# A nanobody interface on the lysine/arginine/ornithine-binding periplasmic protein

A threonine at the tip of a short loop between two strands distinguishes this site on the lysine/arginine/ornithine-binding periplasmic protein. It offers a nanobody both a surface to rest against and partners for hydrogen bonding. All structures here, and all gains or losses in binding, are computed rather than measured.

Target sequence: MKIAKILIAAAALAIGTGAAQAEIKKVRIGTEGAYPPFNSVDTTGKLIGFDIDIANALCEKMKVECTFVAQDWDGIIPALLAKKYDAIVASMSITDERKEKVDFTIPYYLTPGNFMAPKDTKITEITPEALKGKVVGAQSSTTSATYLEDKYKGTEAKLYPTQDEANADLAAGRLDAVLVDKFVGYEWLEKTDAGKCCKFVGPDLKDVNPQGTGIAVRKEDTELREMLNKAIKEIQADGTYQKINAKYFPFPIN

Starting nanobody: QVQLQESGGGLVQPGGSLTLSCAASGYTFEYGTSGWFRQAPGKENEGVAAIIISTGRTTYADSVKGRFTISRDNAKDTVYLRMNSLKPEDTAIYYCASIEQVYVRPDDERYWGQGTQVTVSS

Predicted starting complex, target first:
């Protein structure tokens, strides 16, 4: 007489331990803010540029909230590793040396290197022999700086914390040339008063950035990297990338 | 919430100098950008100078390059605008502004100070 309905034992099947992996909803993005037209700060104090627009488009595809952190270039990878942010979207060339410390997405654009020099330069060729004894600038901790030091050992390589500082010294006559990513050099030469001093010399240097430009993440953050890879492919397929590209360049850069 | 308070405005003769200060409180913008805007009589608000708080890098409007200098003192949460070689056309209300670089949401807003008057007149 009376009653033990065993009403609930099915809950014991919750063996999956249910530690559902937390879905990524927020991403902190590091960028330099000193590399127009890719990433810079306008006169209203807003981060702007191709890198910013790409990052926002990727965040929309991933359905995540993104915030941005400005970080000096020389410290940009160390700050990622220290978890100051989760991804670098800053026109960072993919290199084997950097892959020792971080992982990269697939590239989101490609750029050669190019030398800039004063319009009245006597430089006609950009071979290592032709530039021997010249004072040549680049931004420190870049593929341009590494390329100078590896391929142009006879030059005096002068390294700068920002690209703008190298450009200023070129315009002031303190450098014989500057090695820079072509599209950054194009922006300065064509769209600034300071750049009127100067021109490109020699051909495009495809080996400065042979693996292209990617987004850096920590090696343990495999899920974020794959989400970013998927989002890059999606914006390239649906016309979003092409609209962003056309805002900055009259030619495709992917 | 970030609150911004300007000081240092006033009347100055052409060719003179002023330094404006913007003290911040309620901080969360250590990675953000601060700057100065101005609104002259009968004109729209324009950005004058900006500084990235974390790096100290600066950007200037063409009309003030070489005459104005923006700087920061992070220990005091204060941003400065040193204005040299002042001209009558620099007469305006100057506003300090700050933005967190949260760019995914179109409704993100700047924090604004109350403004300080700068008058360049003989």
């Amino acid at each position: 007489m009376k009653i033990a309905k065993i009403l609930i034992a099915a809950a014991a099947l919750a063996i999956g331990t249910g530690a559902a992996q937390a879905e990524i909803k927020k991403v902190r993005i590091g960028t330099e803010g000193a590399y127009p037209p890719f990433n810079s700060v306008d006169t209203t104090g807003k981060l702007i540029g191709f890198d910013i627009d790409i990052a926002n488009a990727l965040c929309e595809k991933m359905k995540v909230e993104c915030t941005f952190v400005a970080q000096d270039w020389d410290g940009i990878i160390p700050a990622l590793l220290a978890k100051k942010y989760d991804a670098i979207v800053a026109s960072m060339s993919i290199t084997d040396e950097r892959k020792e410390k971080v992982d990269f997405t697939i590239p989101y654009y490609l750029t050669p290197g190019n030398f800039m020099a004063p319009k009245d330069t006597k430089i006609t060729e950009i071979t290592p022999e032709a530039l021997k004894g010249k004072v040549v600038g680049a931004q420190s901790s870049t593929t341009s700086a590494t390329y100078l030091e590896d391929k142009y050992k006879g030059t005096e390589a002068k390294l700068y914390p920002t690209q703008d500082e190298a450009n200023a010294d070129l315009a002031a006559g303190r450098l014989d040339a500057v090695l820079v990513d072509k599209f950054v050099g194009y922006e300065w030469l064509e769209k600034t008063d300071a750049g009127k001093c100067c021109k490109f010399v020699g051909p495009d240097l495809k080996d400065v950035n042979p693996q292209g430009t990617g987004i850096a993440v920590r090696k343990e953050d495999t899920e974020l990297r794959e989400m970013l890879n998927k989002a890059i492919k999606e914006i390239q397929a649906d016309g979003t990338y092409q609209k962003i590209n056309a805002k900055y360049f009259p030619f495709p850069i992917n | 919430q970030v609150q911004l308070q300007e000081s240092g405005g006033g009347l100055v003769q052409p060719g003179g100098s002023l330094t404006l200060s913007c003290a911040a409180s309620g901080y969360t913008f250590e990675y953000g950008t601060s700057g100065w805007f101005r609104q002259a009589p009968g004109k729209e608000n324009e950005g004058v100078a900006a500084i990235i708080i974390s790096t100290g890098r600066t950007t200037y409007a063409d009309s003030v390059k070489g005459r104005f200098t923006i700087s920061r003192d992070n220990a005091k949460d204060t941003v400065y605008l040193r204005m040299n070689s002042l001209k009558p056309e620099d007469t305006a209300i100057y506003y300090c502004a700050s933005i967190e670089q949260v760019y995914v949401r179109p409704d993100d807003e700047r924090y604004w100070g109350q403004g300080t008057q700068v008058t360049v007149s003989s």

Numbering is sequential along each chain and follows no antibody scheme. The target's threonine, T44, lies against the binder's framework residue F37 and hydrogen-bonds with R110 of CDR3. In CDR2, I52 rests on target V41 and A70, while R57 forms a salt bridge with target D72.

## CDR3 and its neighbouring loops

The CDR3 substitution V104T leaves predicted affinity about level, so the starting design remains the current lead. Valine grazes target N56, and threonine grazes target E65. With so little contact, exchanging a methyl for a hydroxyl probably matters little.

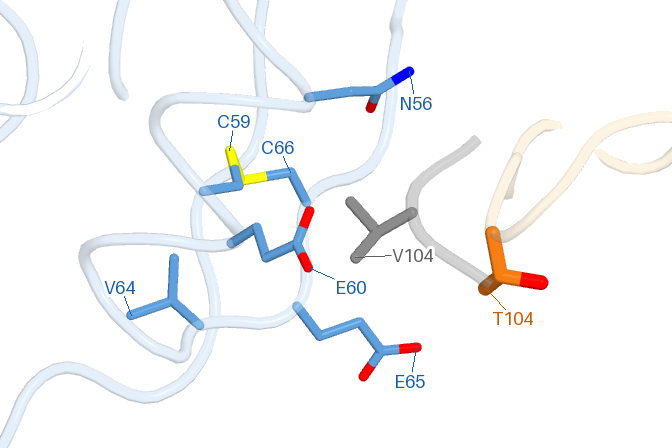
V104T, with the old side chain in gray, the new one in orange and target residues, including N56 and E65, in blue. Only one of the repeated predictions is pictured each time, with dashes for its possible hydrogen bonds; the text goes by what most predictions agree on, which may be fewer bonds.

With S54E/T55R in CDR2 and V104Y in CDR3, predicted affinity falls sharply. In the lead, S54 hydrogen-bonds to the backbone of target A70, and T55 lies along target A70, Q71 and D72. The variant cannot be placed reliably. All the replacements are larger, so crowding is plausible, but none can be singled out.

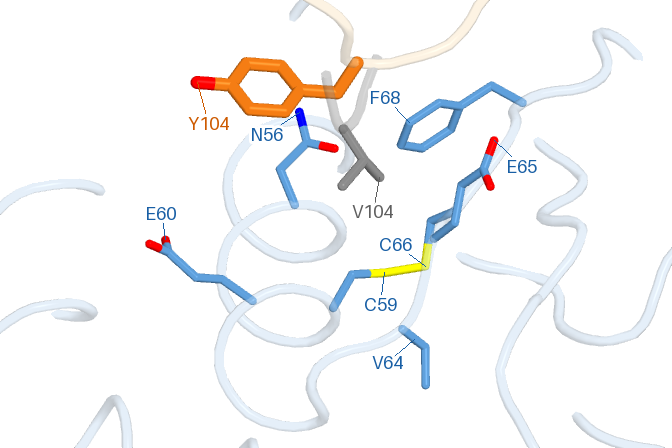
V104Y, shown with target residues including N56, E65 and F68.

Y31H/T55D/R110G, spanning all three CDRs, comes out far behind in the prediction and yields no dependable binding geometry. The original Y31 rests on target V69 and K84. Glycine removes the arginine side chain beside target T44, and aspartate at 55 may repel target D72. Either could contribute to the loss.

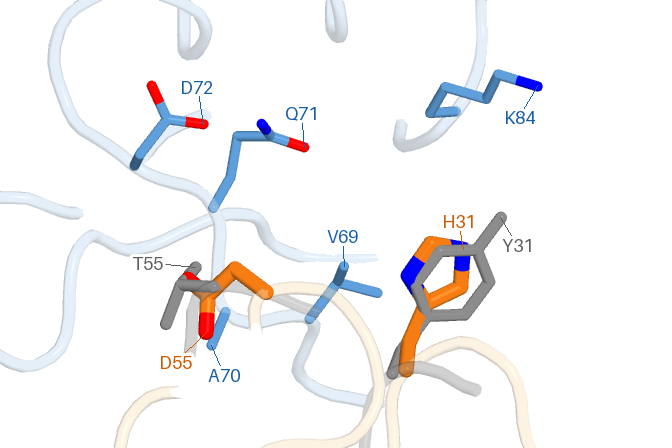
T55D and Y31H, shown with target V69, A70, Q71, D72 and K84.

Combining Y31R in CDR1 with I99L/R105H in CDR3 makes little difference to predicted affinity and is not retained. R31 only skims target V69, position 99 still has no lasting contact, and position 105 trades a glancing contact with target E65 for others with N56 and C66. The aromatic packing at 31 appears dispensable.

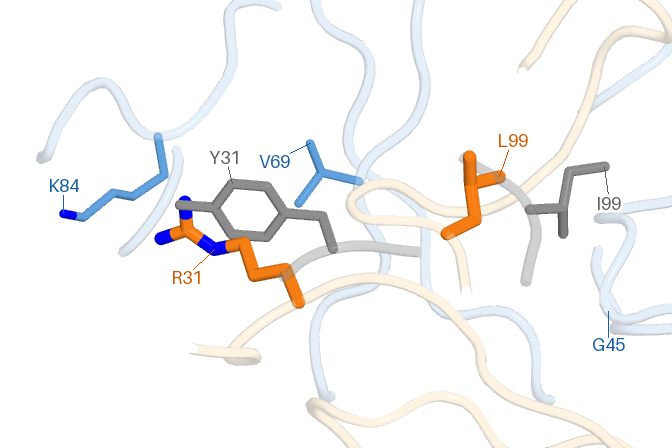
Y31R and I99L, shown with target G45, V69 and K84.

Predicted affinity falls steeply for T33L/Q101F/V102N. In the lead, T33 of CDR1 sits against target G45, while in CDR3 Q101 brushes target T67 and F68 and V102 has no consistent partner. Leucine may be too long for a close approach to glycine, but the variant's placement is uncertain and the CDR3 substitutions could equally be responsible.

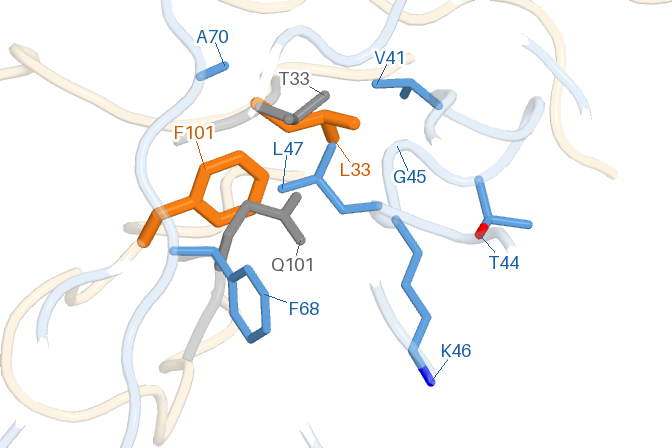
Q101F and T33L laid onto the earlier design's pose, with target residues including G45, L47 and F68.

For Y31K/I99Y/Q101K, predicted affinity holds roughly steady and the lead stands. K31 gives up the tyrosine's packing, and K101 merely brushes target T67. Y99 gains a hydrogen bond to the backbone of target T44 as binder R110 loses its own, so one donor may compensate for the other.

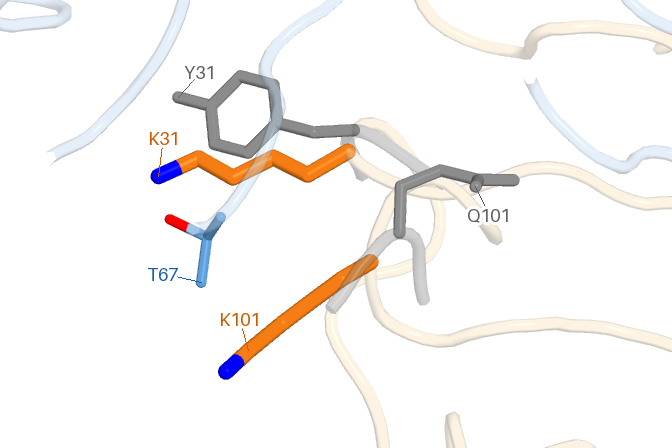
Q101K and Y31K with target T67, the old binder laid onto the new pose.

## CDR2 and the surface around target A70

On its own, the binder substitution I52F comes out far behind in the prediction. Isoleucine sits against target V41 and A70, whereas phenylalanine gives no credible docking arrangement. This space probably suits a branched aliphatic side chain better than a broad, rigid ring.

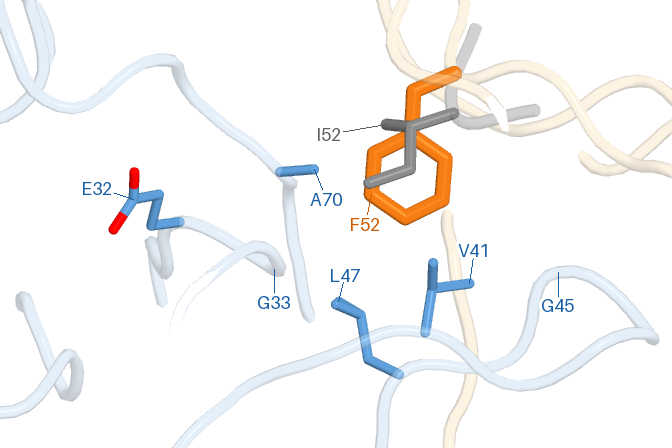
Binder I52F, shown with target residues including G33, V41 and A70.

Nearby, T55V raises predicted affinity and becomes the current lead. Valine keeps the packing against target A70 and Q71 but not D72. Binder R57 gains a hydrogen bond to the backbone of target E32, while S54 loses its bond to target A70 and Y31 leaves target K84. Since threonine and valine are similar in shape, the position seems to prefer a nonpolar surface.

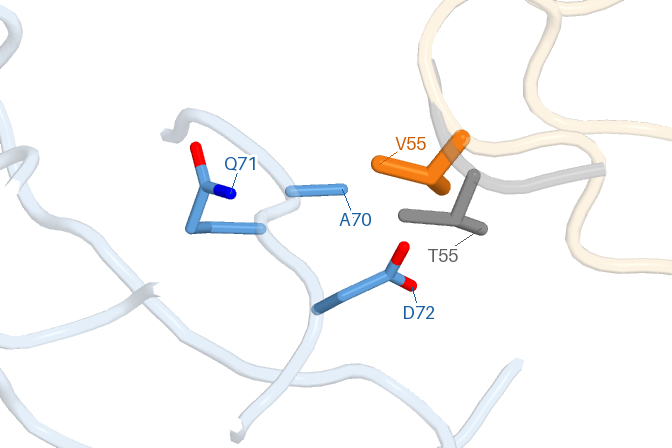
T55V, shown with target A70, Q71 and D72.

A50H/V55Y/R57N, all in CDR2, brings a large fall in predicted affinity, with no reliable model of the complex. In the lead, A50 lightly meets the target from D42 to G45, V55 covers target A70 and Q71, and R57 engages target E32, G33, A34 and D72. Rings at 50 and 55 may overfill these spaces. Asparagine also forfeits the salt bridge, although the cost of that is not isolated.

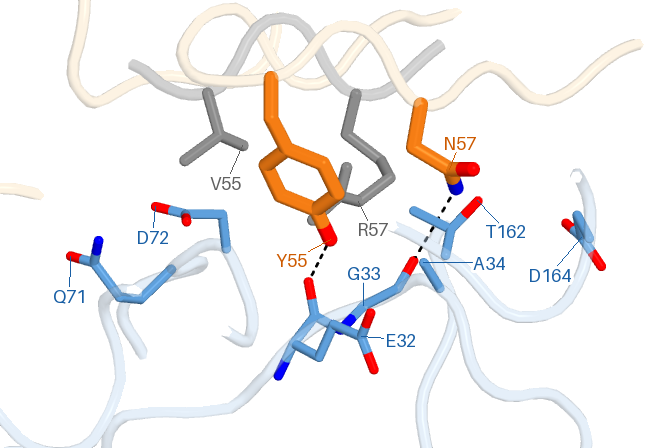
R57N and V55Y, shown with target residues including E32, A34, Q71 and D72.

## CDR3 and the surface around target F68

Y31D/V104T/P106V comes out ahead in the prediction, and all three substitutions join T55V in the current lead. Position 31 has no stable contact before or after. V104 already lies against target L47 and F68 in the T55V design, and threonine keeps both while adding the target's own I52, a helix residue. V106 newly grazes target K46, and removing proline may relax CDR3. V104T alone was neutral in the starting design, so the gain may depend on its companions or on the altered loop contacts.

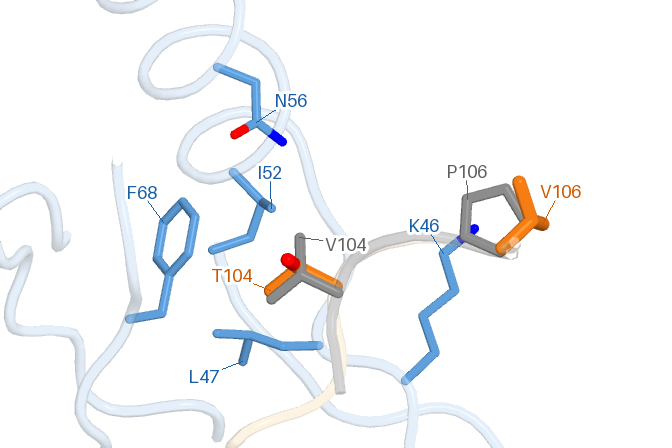
V104T and P106V, shown with target K46, L47, I52, N56 and F68.

Predicted affinity falls with the adjacent substitution R105I. Arginine only skims target K46 and C66, whereas isoleucine settles against target N56. The contacts do not explain the loss, although a largely exposed position may prefer a polar residue.

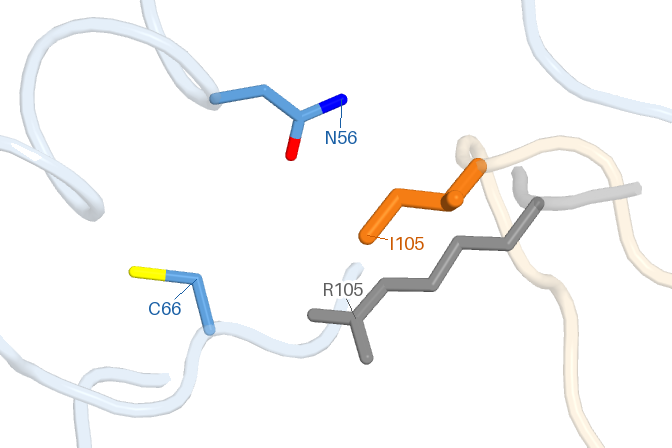
R105I, shown with target N56 and C66.

The variant I52V/V102I/R110Q lands far behind in the prediction, and its position on the target is unresolved. Each substitution alters an existing contact: binder I52 with target V41 and A70, V102 with target L47 and F68, and R110 with the backbone of target T44. Shrinking one nonpolar side chain and enlarging another could spoil a close fit, and glutamine may not reach as arginine does.

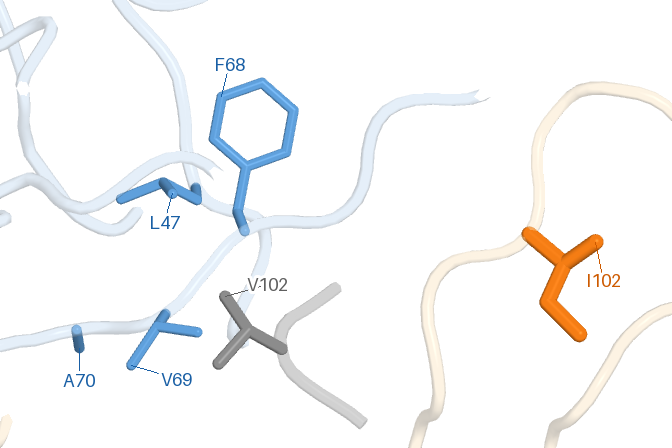
V102I laid onto the earlier design's pose, with target L47, F68, V69 and A70.

## CDR2 and the acidic target loops

With S54D/V55T/V106E, predicted affinity falls markedly, and the binder shifts on the target. D54 brushes target A70 and Q71, T55 moves from those residues onto D72, and E106 loses touch with target K46. Binder R57 loses its bonds to target E32 and D72. In CDR3, Q101 replaces V102 against target L47 and I99 meets target G45, evidently without compensating. Added negative charge near acidic loops and reversal of the favorable T55V are both plausible causes.

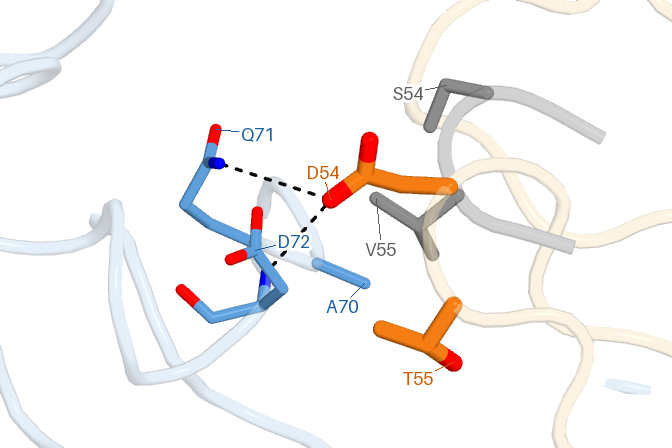
V55T and S54D, shown with target A70, Q71 and D72.

With T33V/R57A/I99S, one substitution in each CDR, predicted affinity rises and the variant takes the lead. V33 stays against target G45, and position 99 remains without a steady partner. A57 keeps target A34 but surrenders the D72 salt bridge and the hydrogen bonds to the E32 and G33 backbone. Around it, binder I52 moves from target A70 to G33, V55 reaches target E32, and S54 regains its bond to target A70, while T59 loses its bond to target V41. A smaller residue at 57 may let CDR2 settle more closely, though the gain belongs to the group.

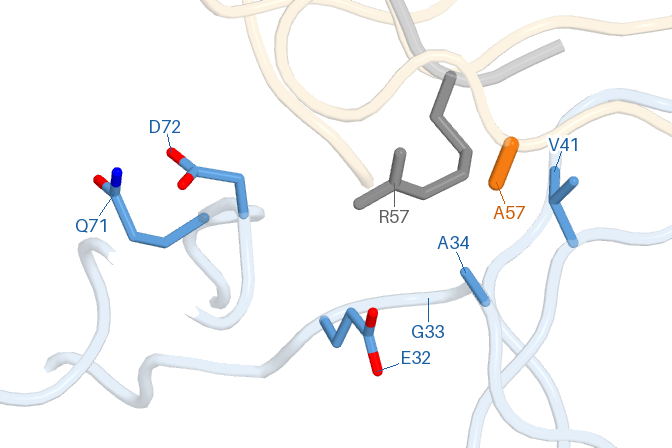
R57A, shown with target residues including E32, G33, A34 and D72.

## The assembled interface

The best design carries Y31D/T33V/T55V/R57A/I99S/V104T/P106V. It comes out far ahead of the starting nanobody in the prediction, and its interface is modelled with confidence.

Final sequence: QVQLQESGGGLVQPGGSLTLSCAASGYTFEDGVSGWFRQAPGKENEGVAAIIISVGATTYADSVKGRFTISRDNAKDTVYLRMNSLKPEDTAIYYCASSEQVYTRVDDERYWGQGTQVTVSS

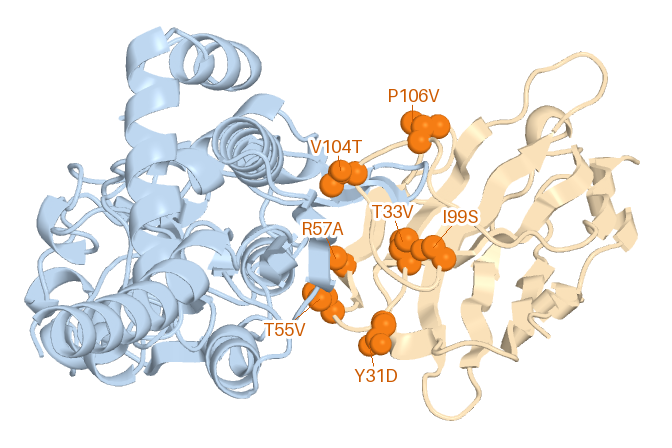
The whole final complex, with the target in pale blue, the binder in pale orange and side chains that differ from the start as orange spheres.

The predictions favor a binder that surrounds the target's T44 loop, with V33 on G45, F37 on T44, A50 on T43 and T59 along V41 to T43. Binder Y103 and R110 hydrogen-bond to the backbone there, and Y103 also pairs its main chain with that of target L47. Beside it, the compact, branched V102 and T104 cover the nonpolar patch around target F68.

In CDR2, the predictions favor modest side chains: isoleucine at 52, a serine at 54 that bonds to the target backbone, valine at 55 and alanine at 57, with no need for a salt bridge. Binder positions 31 and 99 tolerate varied chemistry. The clearest things to avoid are phenylalanine at 52 and isoleucine at 105. Combined variants also argue, less directly, against bulk at 33 and 50, large or charged residues at 54 and 55, and replacing R110.